The target was the copper chaperone PCu(A)C from Rhodoblastus.

Target sequence: MSARLFTAACLALLLAPGAAQGEILLDHPWAQATPPKAVVGRAYVVITNKSNAVDHLVGVKTDAALSTEIAGIRILQDVPNLRRLYNIDIPAGRSFTFSPGGYHILLRNLKKPLVAGDRISGELEFENAGAVPVVFTVEDGPAR

Starting minibinder sequence: GEFPDLSPEQRKYLEQWAPVLLPDAEKAGVTEAELRQMLHDELKTAKSKDEMLVYIENVYVQLRQKIQERQQAQ

Folding the sequences together gives this model.
Amino acid sequence: MSARLFTAACLALLLAPGAAQGEILLDHPWAQATPPKAVVGRAYVVITNKSNAVDHLVGVKTDAALSTEIAGIRILQDVPNLRRLYNIDIPAGRSFTFSPGGYHILLRNLKKPLVAGDRISGELEFENAGAVPVVFTVEDGPAR
Amino acid sequence: GEFPDLSPEQRKYLEQWAPVLLPDAEKAGVTEAELRQMLHDELKTAKSKDEMLVYIENVYVQLRQKIQERQQAQ
């Protein structure tokens, strides 16, 4: 009898309950500092699905706002465009990027203005990976 | 004309975005005239294109809140 077989069985039992938590990588979570009268905030992050199956970002929770949604607002070639997404599919091994000029996590009805240096705690909610904790650092947005 | 205190660019944004928001305004029980007033009040203090888009998103969120309130009252 080899120690490898016994060790593998014990590790499989210990890994089962937590296997989903390490499958999402978050890179550079940040939020844009708000202008004086804003009641909305915009947050950004790069999400990589390290798992072997597609996952879906289905929500965001935070205490910084009353609610959230995934939205994009922009003018493309003189055409105004406002888009809402209820979820984002992130294929196995792929990334999705929230960025200025693209999609943002919309923080609806901010409790207070976002000031550079503030930290916003929250959770990204995935269909398969579950709740993934995140901290958005508030930054002065890129001047465009 | 309508809203003479707006800059040309602020007026352009009001005209571009009012039609985009009008379906949500109608669901919210907000008339087109009221929607245009909301956009005016948000845009008149905007100092950049980015601020204008943020303030237009303020109007969008206000309309979404009103829709939710009407759906809960029905």

All structures and outcomes described here were computed, and none was confirmed by experiment.

The first candidate carried V61I in binder helix 3, where valine rested against target V40 and R108. It was predicted to fall far short of its parent, the starting design. No reliable binding mode emerged. Isoleucine adds only a methylene group, which suggests that this site tolerated little extra bulk.

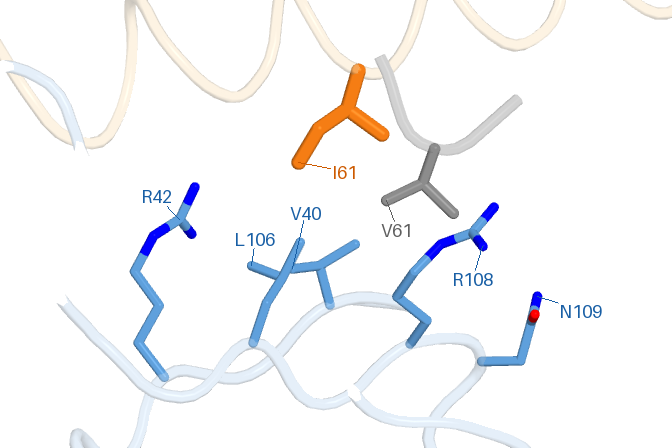
V61I near target V40, R42, L106 and R108, with the old side chain in gray, the new one in orange and target residues in blue. Each close-up shows one of several predicted models, with close polar atoms joined by dashes; some don't hold up in repeat predictions, and the text doesn't count them.

The next candidate combined Q16E, I56F and N58Y. Binder Q16 hydrogen-bonded to the backbone of target D78, I56 touched target I73, and N58 hydrogen-bonded to the target backbone at K37 and V39. Compared with the parent, the set was predicted to reduce affinity sharply. The binder's placement became uncertain; the aromatic rings may have crowded sites that held smaller residues.

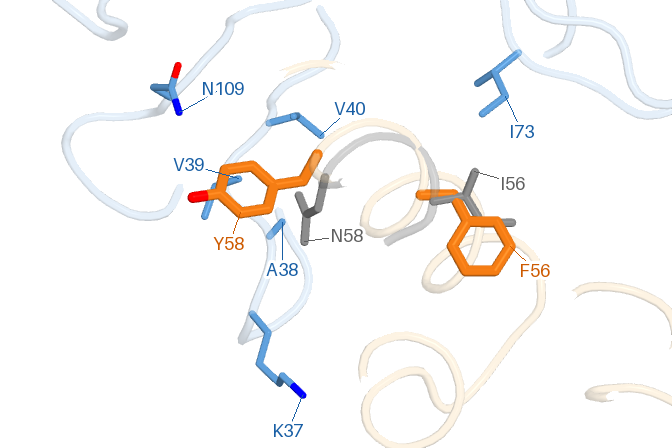
N58Y and I56F superposed on the parent's pose, near target K37, V39 and I73.

Y13L, V54E, Y55L and N58Y were tested together. In the parent, Y13 lay against target I75, V54 against P35, Y55 against P35 and K37, and N58 along the backbone of K37 and V39. Introducing these substitutions greatly decreased predicted affinity. New contacts could not be assigned, but reduced aromatic packing and a charge beside target P35 were plausible costs.

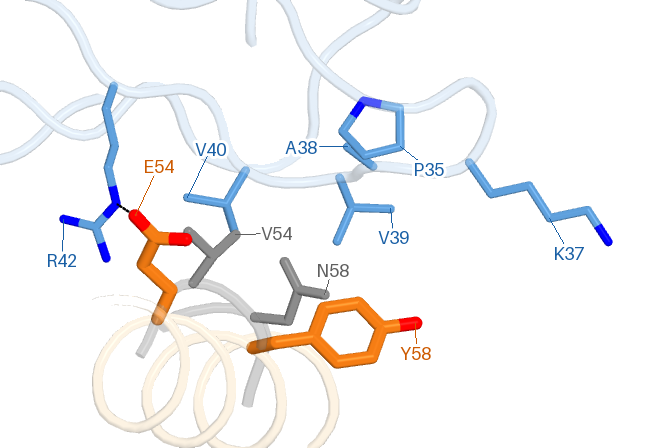
V54E and N58Y near target P35, K37 and V39.

Another candidate carried L53M, V54I, I56Q and E57D. Binder L53 and I56 met target I73, V54 met P35, and E57 formed a salt bridge with target R42 and a hydrogen bond with H104. The complex was expected to form much less readily and had no dependable geometry. The shorter aspartate may have missed its partners, while glutamine would suit the nonpolar I73 poorly.

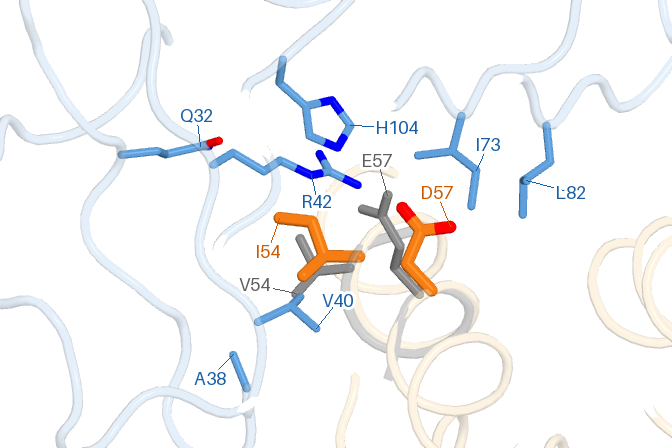
E57D and V54I superposed on the parent's pose, near target R42, I73 and H104.

N58W, Y60R and R64Y all lay in helix 3. Binder N58 bonded to the target backbone, Y60 hydrogen-bonded to target E69 and R84 while touching L82, and R64 sat near the like-charged R84. In the computational screen, the combination was predicted to weaken binding severely. The interface was unresolved, although an arginine at binder position 60 could have been repelled by target R84.

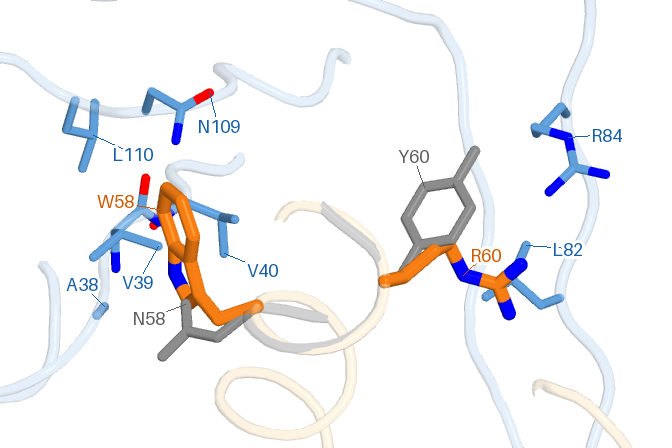
N58W and Y60R superposed on the parent's pose, near target V39, L82 and R84.

L21F, E51D, L53F and E57K came next. Binder L21 grazed target L82, E51 touched P35, L53 touched I73, and E57 paired with R42. So edited, the binder was predicted to bind much less strongly and could not be placed reliably. Charge reversal opposite target R42 was a likely cause, though it was not tested alone.

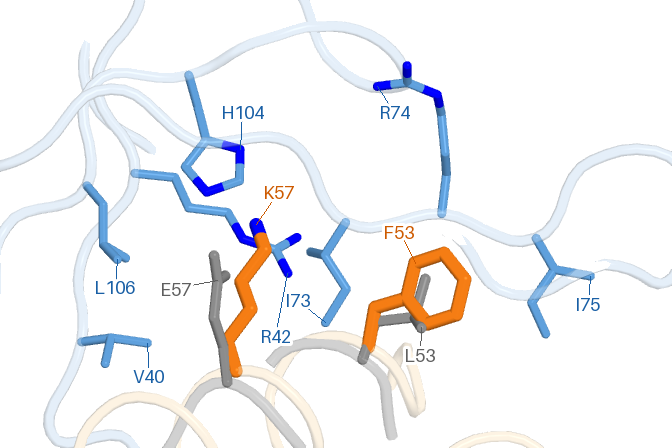
E57K and L53F superposed on the parent's pose, near target R42, I73 and H104.

A further candidate combined W17H, V54I, N58I and Y60Q. Binder W17, in helix 1, covered target I73 to I75 and P80 to L82; V54 touched target P35, and N58 and Y60 supplied hydrogen bonds. This binder underperformed the parent by a wide margin in the prediction, with no trustworthy structure. Histidine and glutamine probably could not replace the broad surfaces of tryptophan and tyrosine.

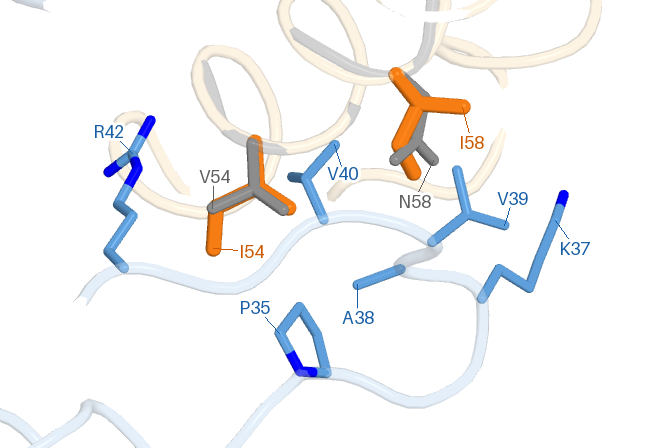
V54I and N58I superposed on the parent's pose, near target P35, K37 and V39.

K12R, D50E and V61A altered binder residues that respectively paired with target D78, engaged Q32 and R42, and rested on V40 and R108. Relative to the parent, they were predicted to reduce affinity greatly. The resulting contacts were uncertain. Because every charge was conserved, altered reach or lost packing at position 61 seemed the likelier explanation.

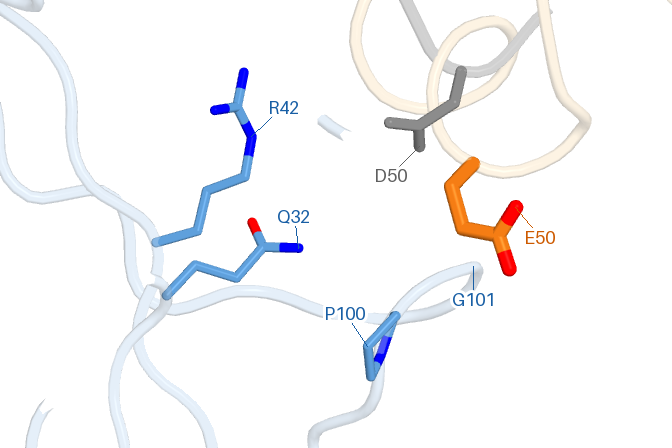
D50E near target Q32, R42, P100 and G101.

V20L, D24E and L53W each enlarged a side chain. Binder V20 touched target P80, D24 formed a salt bridge with R84, and L53 touched I73. Their introduction markedly decreased computed affinity and left no well-defined complex. The added volume, particularly that of tryptophan, may have held the helices away from the target strands.

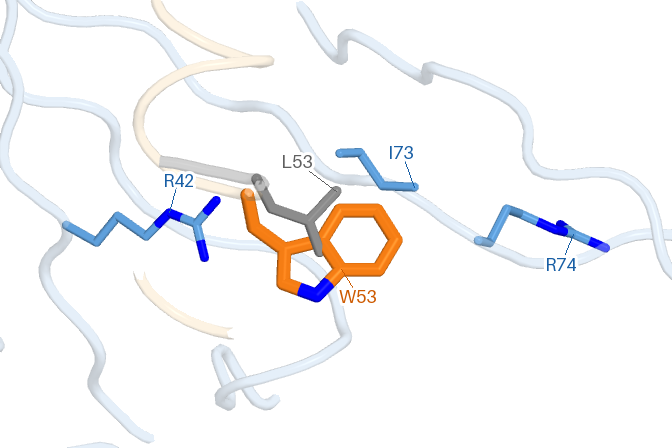
L53W near target R42, I73 and R74.

D50K, Q68V and Q72T were then made, still in the starting design. Binder D50 hydrogen-bonded to target Q32 and paired with R42, whereas neither glutamine made a persistent contact. The complex was predicted to form more readily, and this candidate became the parent. V68 settled against target V39 and V40, T72 brushed N109, and K50 had no regular partner. The binder also shifted, bringing L53 onto target I75 and both V54 and E57 onto P100, while W17 lost some packing and E51 left P35. The new nonpolar contacts may have outweighed the lost salt bridge, but no single substitution could be credited.

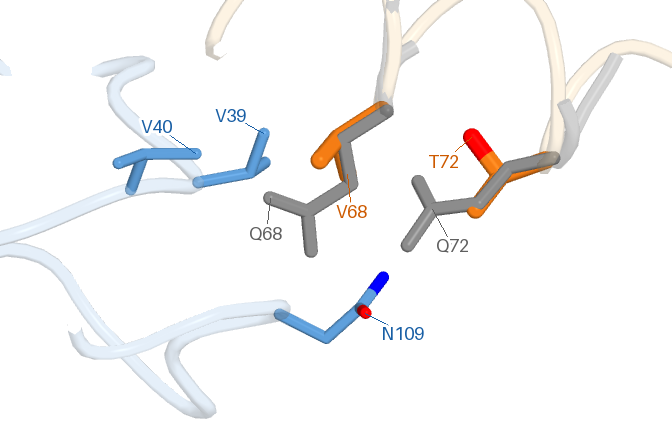
Q68V and Q72T near target V39, V40 and N109, with the previous binder superposed on the new pose.

E51A removed a helix 3 carboxylate that no longer contacted the target consistently. In the screen, it was predicted to strengthen binding substantially, and it was carried forward. A51 also lacked a lasting contact. Elsewhere, binder V61 gained packing with target L106 and V68 with N109, while Y60 lost its hydrogen bond to E69. Direct contacts did not explain the gain; alanine's preference for helices may have contributed.

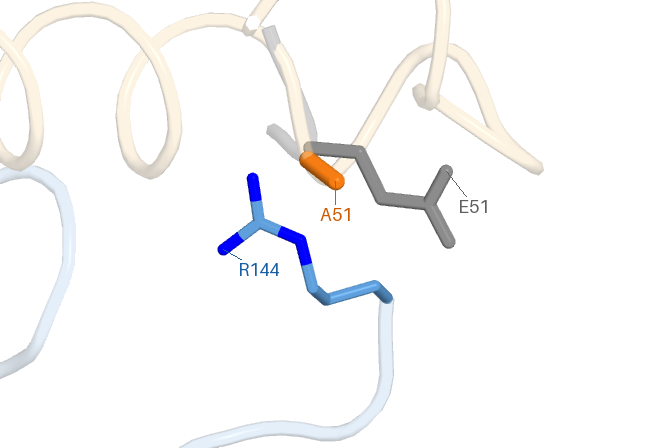
E51A shown with target R144.

The next candidate carried Y13V, V20F and V68M. Binder Y13 touched target I75, V20 touched P80 and L82, and V68 touched V39, V40 and N109. It was expected to bind far less strongly than the parent. M68 added a contact with target R108, but V13 no longer reached I75, F20 kept only P80, and the salt bridge between binder D24 and target R84 disappeared. Poorer seating of helix 1 was a plausible cause.

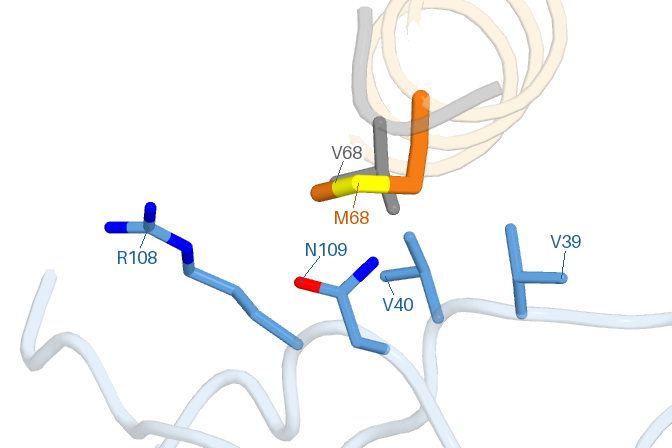
V68M near target V39, V40, R108 and N109.

W17Q, E42Q, Y60N and Q65F were combined. Binder W17 covered the target surface around I75 and P80, E42 paired with target R144, Y60 contacted A71, L82, R84 and H104, and Q65 hydrogen-bonded to the backbone of K37, V39 and V40. The modelled binder fared far worse than the parent and adopted no credible pose. Lost aromatic packing and phenylalanine's inability to make those hydrogen bonds could both have mattered.

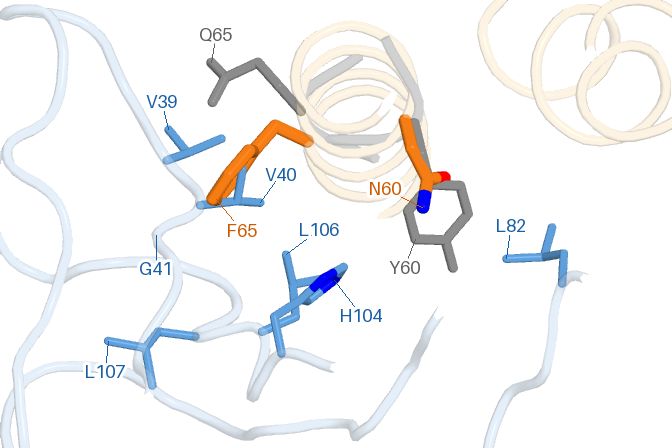
Q65F and Y60N superposed on the parent's pose, near target V39, V40, L82 and H104.

K12Y, V20M, Q65R and Q71S followed. Binder K12 paired with target D78, V20 rested on P80 and L82, Q65 bonded to the backbone around V39, and Q71 skimmed R108. Against the parent, the set was predicted to reduce affinity steeply. Its contacts could not be established, but it removed a salt-bridging lysine and may have disrupted the backbone bonds made by Q65.

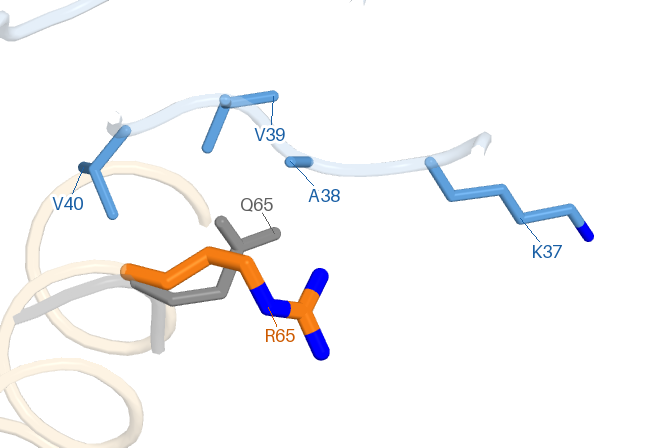
Q65R superposed on the parent's pose, near target K37, A38, V39 and V40.

Another candidate carried K47M, V54T and E57K. Binder K47, in a loop, had no stable target partner, and V54 touched target P100. Binder E57 paired with target R42 and hydrogen-bonded to Y44, H104 and the G101 backbone. Introducing the substitutions greatly decreased predicted affinity and left the binding mode undefined. As in the earlier E57K candidate, a positive charge facing R42 was the leading suspect.

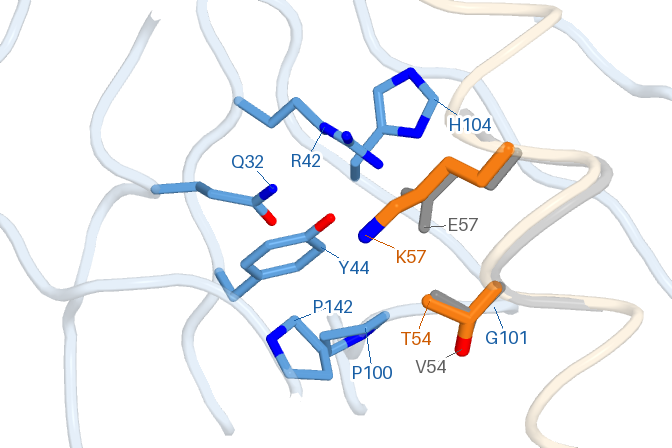
E57K and V54T superposed on the parent's pose, near target R42, Y44, P100 and H104.

R64T was tested alone. Binder R64 formed a salt bridge with target E69 and touched L106, but also lay near the positive R84 and R108. The complex was predicted to form about as readily, and the parent was retained. T64 met target V40, and binder Y60 gained contacts with E69 and L106, while E57 and V61 lost some packing. Relief of repulsion may have offset the lost salt bridge.

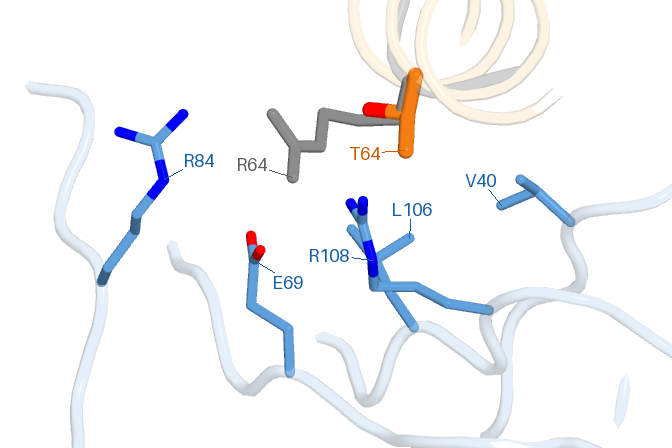
R64T near target V40, E69, R84, L106 and R108.

Y55D, R64Q, Q71E and T72Q were made together. Binder Y55 lay against target R144, R64 paired with E69 near R84 and R108, and Q71 and T72 lightly touched R108 and N109, respectively. The edited binder was predicted to bind more strongly and replaced the parent. D55 and E71 formed salt bridges with target R144 and R108, Q64 kept the L106 contact, and Q72 grazed V39 and N109. Binder E42 gained a backbone hydrogen bond with R144, while E57 lost its hydrogen bond to H104. Better charge complementarity with the target's arginines probably helped, although the individual contributions were not separated.

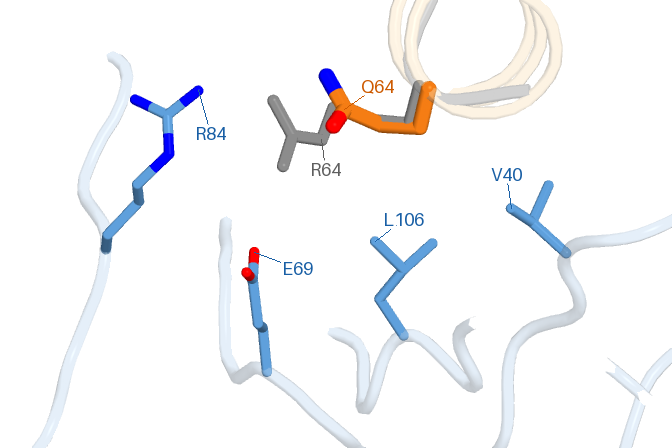
R64Q near target V40, E69, R84 and L106.

This candidate was the best overall and was predicted to bind far better than the starting design. It carried D50K, E51A, Y55D, R64Q, Q68V and Q71E, with position 72 returned to glutamine.

Final sequence: GEFPDLSPEQRKYLEQWAPVLLPDAEKAGVTEAELRQMLHDELKTAKSKKAMLVDIENVYVQLQQKIVEREQAQ

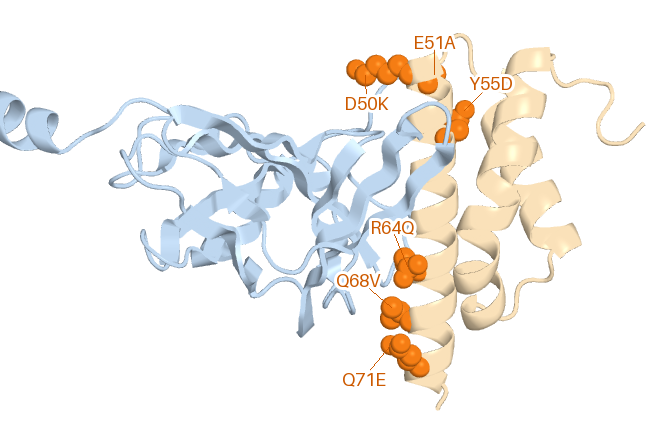
The final complex, with the target in pale blue, the binder in pale orange and side chains that differ from the start as orange spheres.

Overall, the predictions favored a closely fitted nonpolar center bordered by complementary charges. In binder helix 1, this meant aromatic Y13 and W17 and a compact V20 over the target patch formed by I73, I75, P80 and L82. In helix 3, it meant aliphatic L53 and I56 on target I73, aromatic Y60 on A71, L82 and H104, and valines at 54, 61 and 68 against target P100, R42 and the V39–V40 pair, respectively. Acidic side chains were favored opposite the target's arginines: binder E57 at R42, D24 at R84, E71 at R108, and E42 and D55 at R144. Binder K12 complemented target D78, the amides of N58 and Q65 supplied hydrogen bonds, and alanine was much preferred to glutamate at position 51.

The predictions disfavored isoleucine at binder position 61, the only loss traced to a single substitution. They also disfavored combinations that reversed or shortened E57, shrank Y13, W17 or Y60, enlarged V20 or L53, or replaced the amide at 58 or 65, although each of those changes was tested only alongside others.